Engineer: The target is a RelE/StbE family mRNA interferase toxin from a type II toxin-antitoxin system of the TACK group: MPYRAAFTRSFLRELKKLPDDVKSQVLEAINDILANPFSGVKLRGELEGYWRWRVGKYRIIYLIDRESQIVVFLDVGSRKAIYE

The starting design is a 93-residue minibinder: MSERLKLIRKLIRFAYPVAQILSEVSDPEEILSRAKEVAAEKYPDIGFDKIEAKYDPEEGLTFVYVQVGDLEFYIIPSSSREIAKSLLEILKQ

Here is the predicted structure of the unmutated complex.
């Protein structure tokens, strides 16, 4: 059962700002995340509960809901573009 | 858990039945009507400011947009290839 996606507007705004080649890589990474979201990195501390997936120098921040099998894409950026 | 994270988790629970509706129904007015029923019957404590169903004529896809305060949330059809196409069309808007 593949995961379904939901997106915040914040994620979409940040995605739009990325260079076209990075944007394409992020779109491909979204598909990979939905196929196996737990292969990313689970974050700790202030970001406990969030997950990270690296795309070159950029990273995608997301949440996994196992019960509903939904991944929520929260943020993408090259540094501490961290969802709070 | 932050209040924003708690709200996002509630919206994930709402998104589950909406994603099901999107997989079964293509008419945006029927999708919207059923999504509003889910909101009213199961999630009356979420203060939805907007629930909209929008049709993308080029891809033949519909998606659901919700707003709660400054949080805006997009629920799209489940196909991984259709997800990328839908995101590209939303970004053009």
């Amino acid at each position: 059962m593949p995961y379904r996606a939901a997106f915040t507007r914040s994620f979409l705004r940040e995605l739009k700002k990325l260079p076209d080649d990075v944007k394409s890589q992020v779109l491909e990474a979204i598909n990979d995340i939905l196929a196996n979201p737990f292969s990313g990195v689970k974050l700790r501390g202030e970001l406990e509960g969030y997950w990270r997936w690296r795309v070159g120098k950029y990273r995608i921040i997301y949440l996994i809901d196992r019960e509903s099998q939904i991944v929520v894409f929260l943020d993408v950026g090259s540094r501490k573009a961290i969802y709070e | 858990m932050s209040e924003r994270l708690k709200l996002i988790r509630k919206l994930i629970r709402f998104a589950y039945p909406v994603a099901q509706i999107l997989s079964e129904v293509s008419d945006p007015e029927e999708i919207l009507s059923r999504a509003k029923e889910v909101a009213a019957e199961k999630y009356p404590d979420i203060g939805f400011d907007k629930i909209e169903a929008k049709y993308d004529p080029e891809e033949g896809l519909t998606f659901v947009y919700v707003q709660v305060g400054d949080l805006e949330f997009y629920i799209i059809p489940s196909s991984s290839r259709e997800i990328a196409k839908s995101l590209l069309e939303i970004l053009k808007q």

Where does it sit?

Analyst: Every structure and binding effect here is computed, not measured. The binder's first helix lays Leu5, Ile8 and Ile12 over a largely hydrophobic patch that includes target Tyr50, Leu63, Ile70 and Val72, while binder Arg13 forms salt bridges with target Asp65 and Glu67. Its third strand pairs with the target backbone at Phe7 and Arg9. Its third helix and tail cover target Phe7, Leu12, Leu15, Lys16 and Leu27.

Engineer: Is R9L, in the binder's first helix, deleterious to binding?

Analyst: Yes, it is predicted to be deleterious, so the start remains the running best. Binder Arg9 has no steady target contact, yet the leucine mutant cannot be placed with confidence. The contacts do not explain the loss.

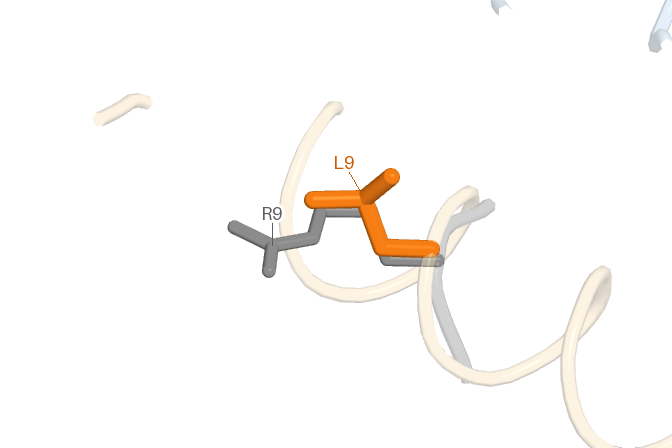
R9L is shown with no target residue near enough to draw; close-ups use gray for the old side chain, orange for the new and blue for the target. In every panel, a dashed line is a polar contact in that particular model; the discussion ignores those that don't recur across predictions.

Engineer: Is binding impaired by L91Q, in the binder's tail?

Analyst: Yes, predicted binding is impaired, and Leu91 stays. It rests against target Leu12, Leu15 and Lys16, with a backbone hydrogen bond to Lys16. The mutant has no reliable bound arrangement, perhaps because a polar amide suits this greasy surface poorly.

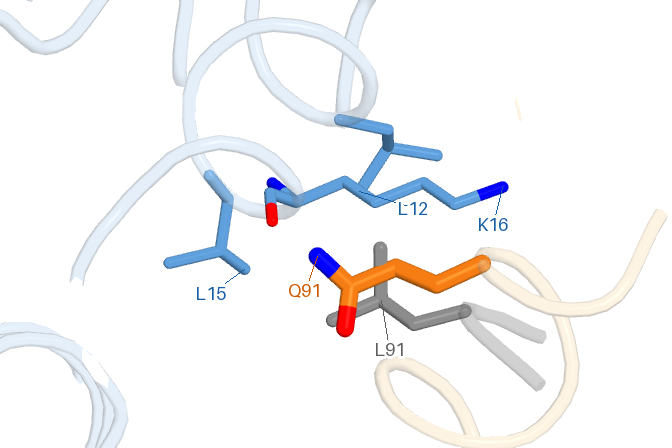
L91Q is shown with target Leu12, Leu15 and Lys16.

Engineer: Does I8L, in the first helix, cost us anything?

Analyst: No cost; modelled binding holds about level, and the running best keeps Ile8. Both isomers touch target Leu63. Leucine also reaches target Leu74 and binder Ile12 picks up Leu63, while binder Ser78 leaves target Arg4. Either aliphatic shape appears to fit.

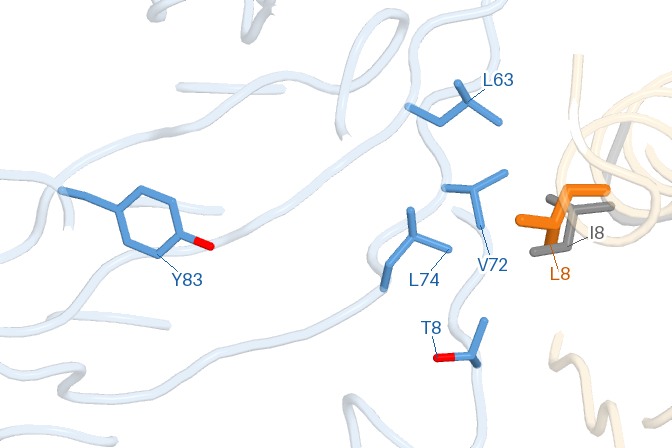
I8L is shown with target Thr8, Leu63, Val72, Leu74 and Tyr83.

Engineer: How would you classify A84I in the third helix together with L91Y: enhancing, neutral or detrimental?

Analyst: Enhancing, by prediction, and this mutant becomes the running best. Binder Ala84 has no steady partner, whereas isoleucine reaches target Phe7. Tyr91 keeps target Leu12 but lies along target Arg9 and Arg13 in place of Leu15 and Lys16. Elsewhere, binder Tyr16, Ser79 and Lys85 gain contacts with target Ile70, Ala5 and Leu27 respectively, and Ser78 loses target Arg4. Added hydrophobic bulk and an aromatic ring beside arginines could both help, so neither substitution gets sole credit.

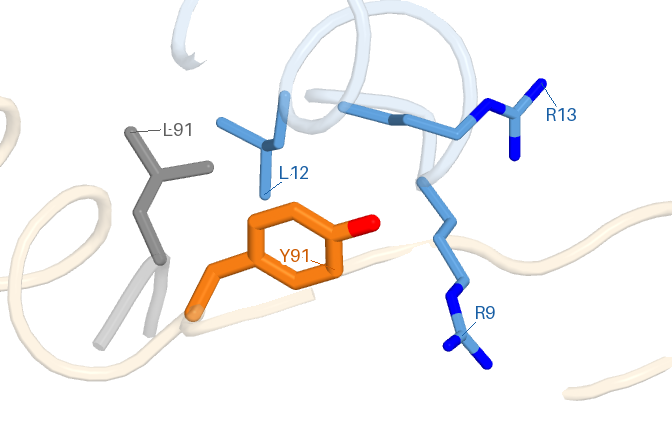
L91Y is shown with target Arg9, Leu12 and Arg13, the old binder laid onto the new pose.

Engineer: Is I12Y, in the first helix, deleterious?

Analyst: Yes, severely so in the prediction, and Ile12 stays. It nestles among target Asp65, Ile70 and Val72, while the tyrosine mutant finds no convincing placement. The likely inference is that this spot cannot accommodate a large ring with a polar tip.

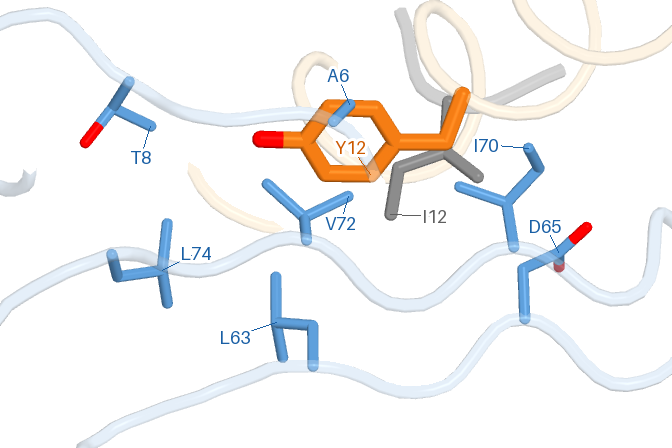
I12Y is shown with nearby target residues, including Leu63, Asp65, Ile70 and Val72.

Engineer: Is binding impaired by A15F, a turn further along?

Analyst: Not at all; predicted binding is greatly enhanced, giving a new running best. Alanine only grazes target Ile70, whereas phenylalanine lies against target Ala6 and Val72, probably filling hydrophobic space that a methyl group leaves empty. Binder Arg9 also gains a hydrogen bond to the backbone of target Gly49, while binder Ile8 and Tyr16 lose target Leu74 and Ile70 respectively.

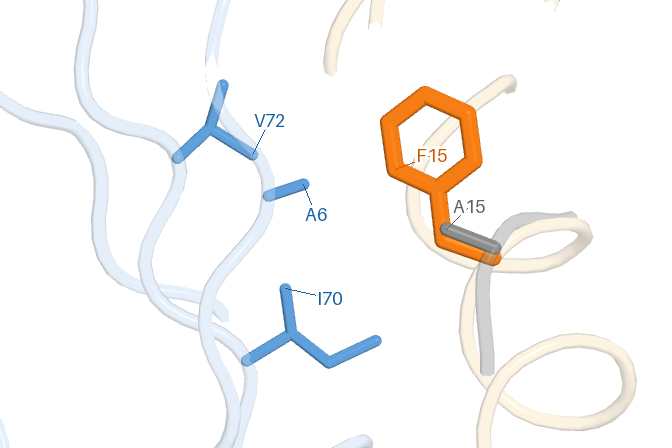
A15F is shown with target Ala6, Ile70 and Val72.

Engineer: Does Q93M, at the binder's C-terminus, cost us anything?

Analyst: Yes, some predicted binding is lost, so Gln93 stays. Glutamine just brushes target Arg9, and methionine settles against it. Binder Ile84 gains target Ile30, but binder Leu88 loses its backbone hydrogen bond to target Lys16. That loss may outweigh the added packing.

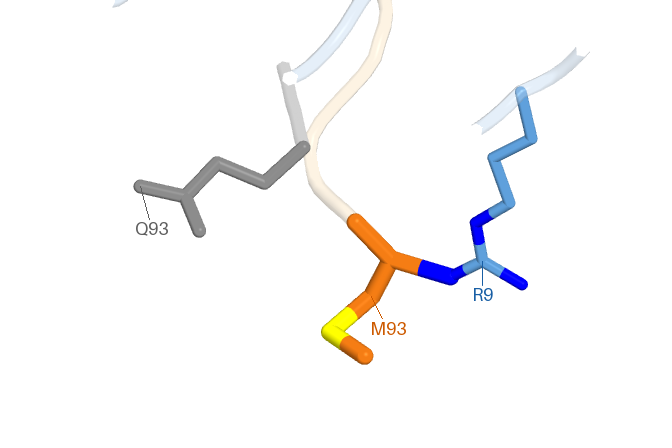
Q93M is shown with target Arg9.

Engineer: Is L5W, early in the first helix, enhancing, neutral or detrimental?

Analyst: Strongly detrimental to computed affinity, and it is dropped. Tryptophan meets the same target residues as leucine, Tyr50 and Leu63, and binder Ile84 gains target Ile30. However, binder Arg9 loses hydrogen bonds to the backbones of target Gly49 and Ile64. The double ring may be too bulky for the helix to seat well.

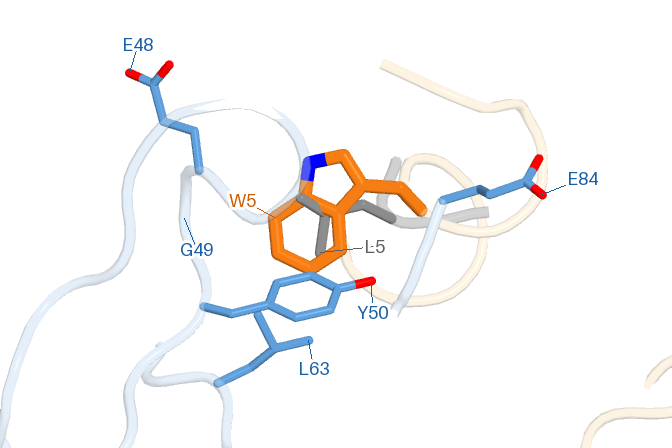
L5W is shown with target Glu48, Gly49, Tyr50, Leu63 and Glu84.

Engineer: Is I12L combined with Y91L deleterious?

Analyst: Yes, the pair is predicted to be deleterious, and neither is kept. At binder position 12, leucine retains isoleucine's partners, target Asp65, Ile70 and Val72. Leu91 keeps target Leu12 and the backbone bond to Lys16, but gives up tyrosine's contacts with target Arg9 and Arg13. That suggests the ring matters, though the change of shape at position 12 could also contribute.

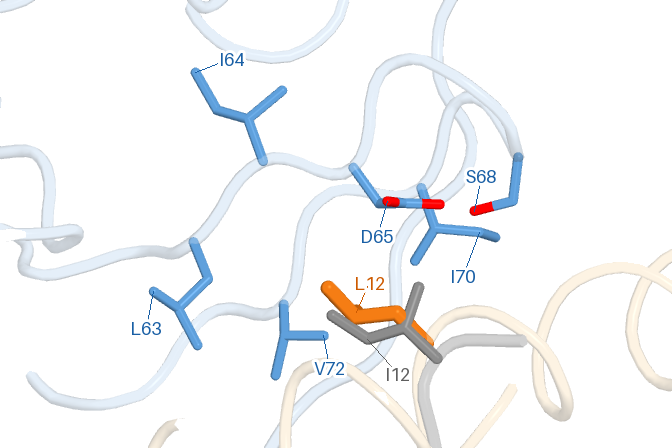
I12L is shown with nearby target residues, including Asp65, Ile70 and Val72.

Engineer: Is binding impaired by Y16R, in the first helix?

Analyst: Not at all; modelled binding is enhanced, and Arg16 joins the running best. Both side chains touch target Ser68, and binder Arg9 loses its bond to the backbone of target Ile64, so the contacts offer no clear reason. A positive charge may suit the neighbourhood of target Glu67, but no new salt bridge appears.

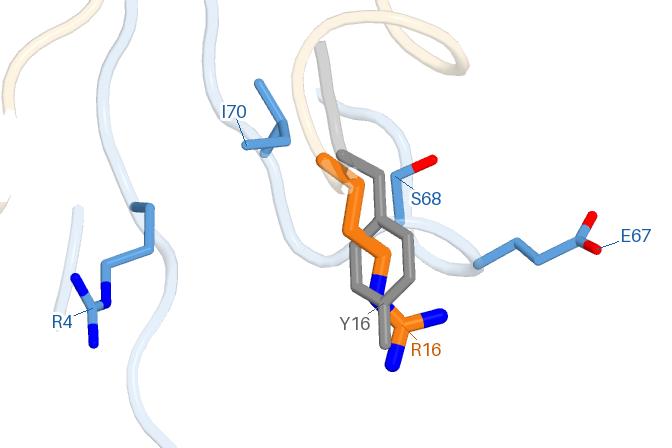
Y16R is shown with target Arg4, Glu67, Ser68 and Ile70.

Engineer: Does R9L cost us anything on this background?

Analyst: Yes, predicted binding falls, and the arginine stays. Here binder Arg9 donates a hydrogen bond to the backbone of target Gly49. Leucine's side chain cannot, and finds no lasting contact. That may contribute, but it cannot explain the same substitution's loss in the starting design.

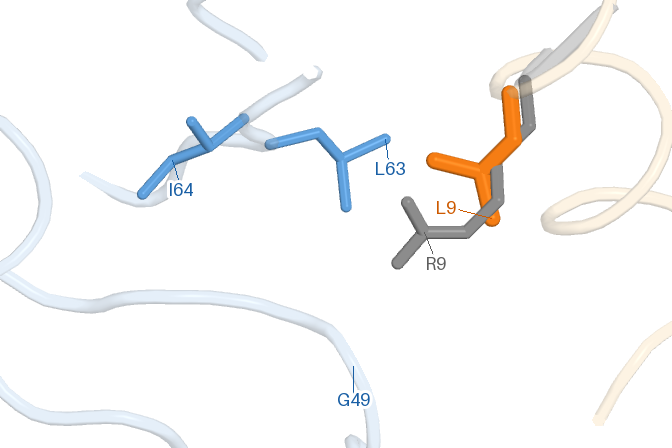
R9L is shown with target Gly49, Leu63 and Ile64.

Engineer: Classify E72M, in the third strand: enhancing, neutral or detrimental?

Analyst: Detrimental, as computed, so Glu72 stays. Both residues lie against target Arg9 and pair with its backbone, but only glutamate forms a salt bridge with it. Binder Leu88 gains target Lys23 without making up the difference. The negative charge seems to be what methionine lacks.

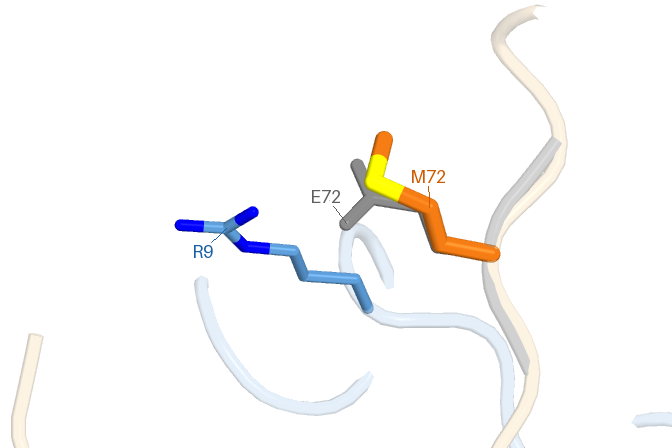
E72M is shown with target Arg9.

Engineer: Is I76P, in the loop after that strand, deleterious?

Analyst: No; it is predicted to be advantageous, and this mutant becomes the running best. Proline keeps isoleucine's contact with target Phe7 and adds a backbone hydrogen bond to target Arg4. Binder Arg16 also reaches target Met1. Proline restricts the backbone, and may hold its carbonyl where it can accept that bond.

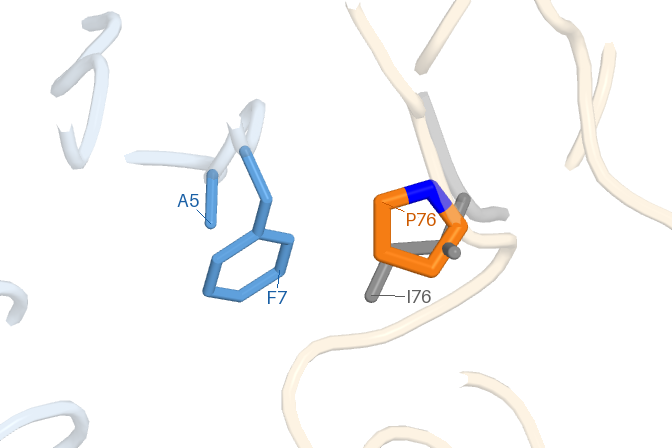
I76P is shown with target Ala5 and Phe7.

Engineer: With Pro76 in place, is binding impaired by R9L?

Analyst: No, predicted binding is roughly preserved, and the running best is unchanged. Neither arginine nor leucine holds a steady target contact here. Binder Arg9 also lacks one in the starting design, where replacing it hurts, so the effect depends on the background in a way these contacts leave unexplained.

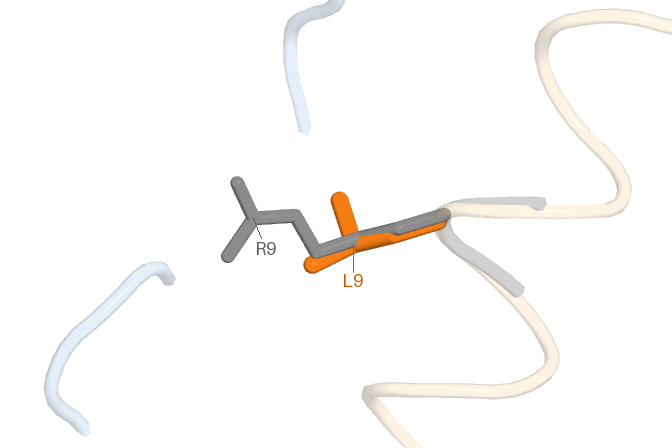
R9L is shown with no target residue close enough to draw.

Engineer: Does F73L, in the third strand, cost us anything?

Analyst: Yes, some modelled binding is lost, and Phe73 stays. The ring spans target Thr8 and Val72, while leucine reaches only Thr8. Binder Phe15 also loses Val72, and binder Arg13 loses packing against target Asp65 and Glu67. Binder Arg9 gains contacts with target Leu63, Ile64 and Asp65, including a salt bridge, but these do not compensate. The ring probably supports the hydrophobic cluster around Val72.

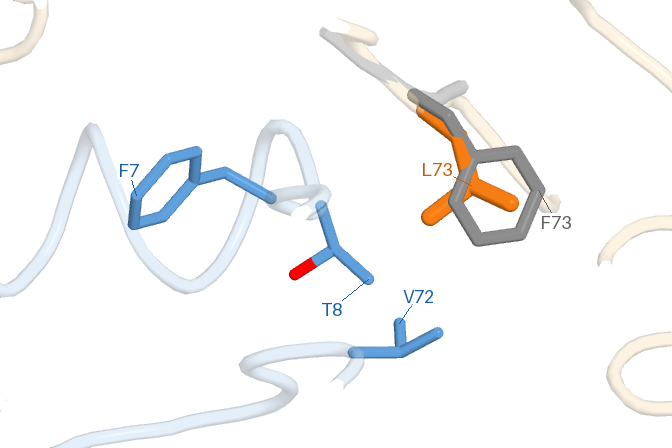
F73L is shown with target Phe7, Thr8 and Val72.

Engineer: Is L5F, in the first helix, enhancing, neutral or detrimental?

Analyst: About neutral for predicted affinity, so Leu5 stays. Phenylalanine keeps target Tyr50 and Leu63 and adds Gly49, and binder Arg16 no longer sits near the like charge of target Arg4. Neither change brings a clear gain. The position seems to have room for a single ring, though not for tryptophan.

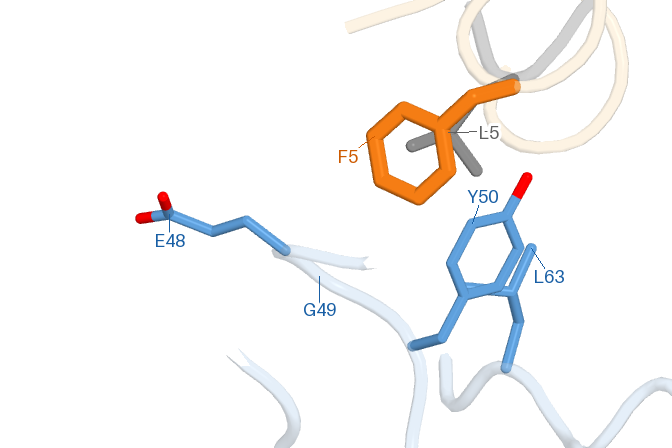
L5F is shown with target Glu48, Gly49, Tyr50 and Leu63.

Engineer: Which design is best overall?

Analyst: The one carrying A15F, Y16R, I76P, A84I and L91Y. It is predicted to bind far better than the start, with a confidently modelled interface.

Its sequence is: MSERLKLIRKLIRFFRPVAQILSEVSDPEEILSRAKEVAAEKYPDIGFDKIEAKYDPEEGLTFVYVQVGDLEFYIPPSSSREIIKSLLEIYKQ

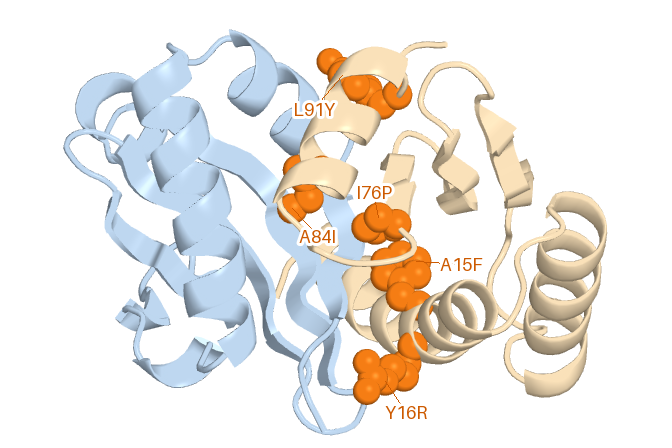
The whole final complex is shown with the target pale blue, the binder pale orange and side chains that differ from the start as orange spheres.

Engineer: What does this target want from a binder?

Analyst: The predictions favor well-sized hydrophobic side chains over target Ala6, Tyr50, Leu63, Ile70 and Val72. On the binder, that means leucine or phenylalanine at 5, isoleucine or leucine at 8, isoleucine at 12, and phenylalanine at 15 and 73. At the patch's edge, binder Arg13 pairs with target Asp65 and Glu67, and arginine is preferred to tyrosine at 16.

They also favor a strand paired to the target backbone through binder Glu72 and Tyr74, with the glutamate's charge facing target Arg9, followed by Pro76 against target Phe7. Binder Ile84 and Tyr91, supported only as a pair, join Leu87 and Leu88 in covering the surface around target Phe7, Leu12 and Leu27.

Above all, the predictions argue against tryptophan at binder position 5 and tyrosine at 12. They also disfavor glutamine at 91, methionine at 72 or 93, leucine at 73, and leucines at 12 and 91 together. Binder Arg9 is worth keeping, since leucine there is at best neutral.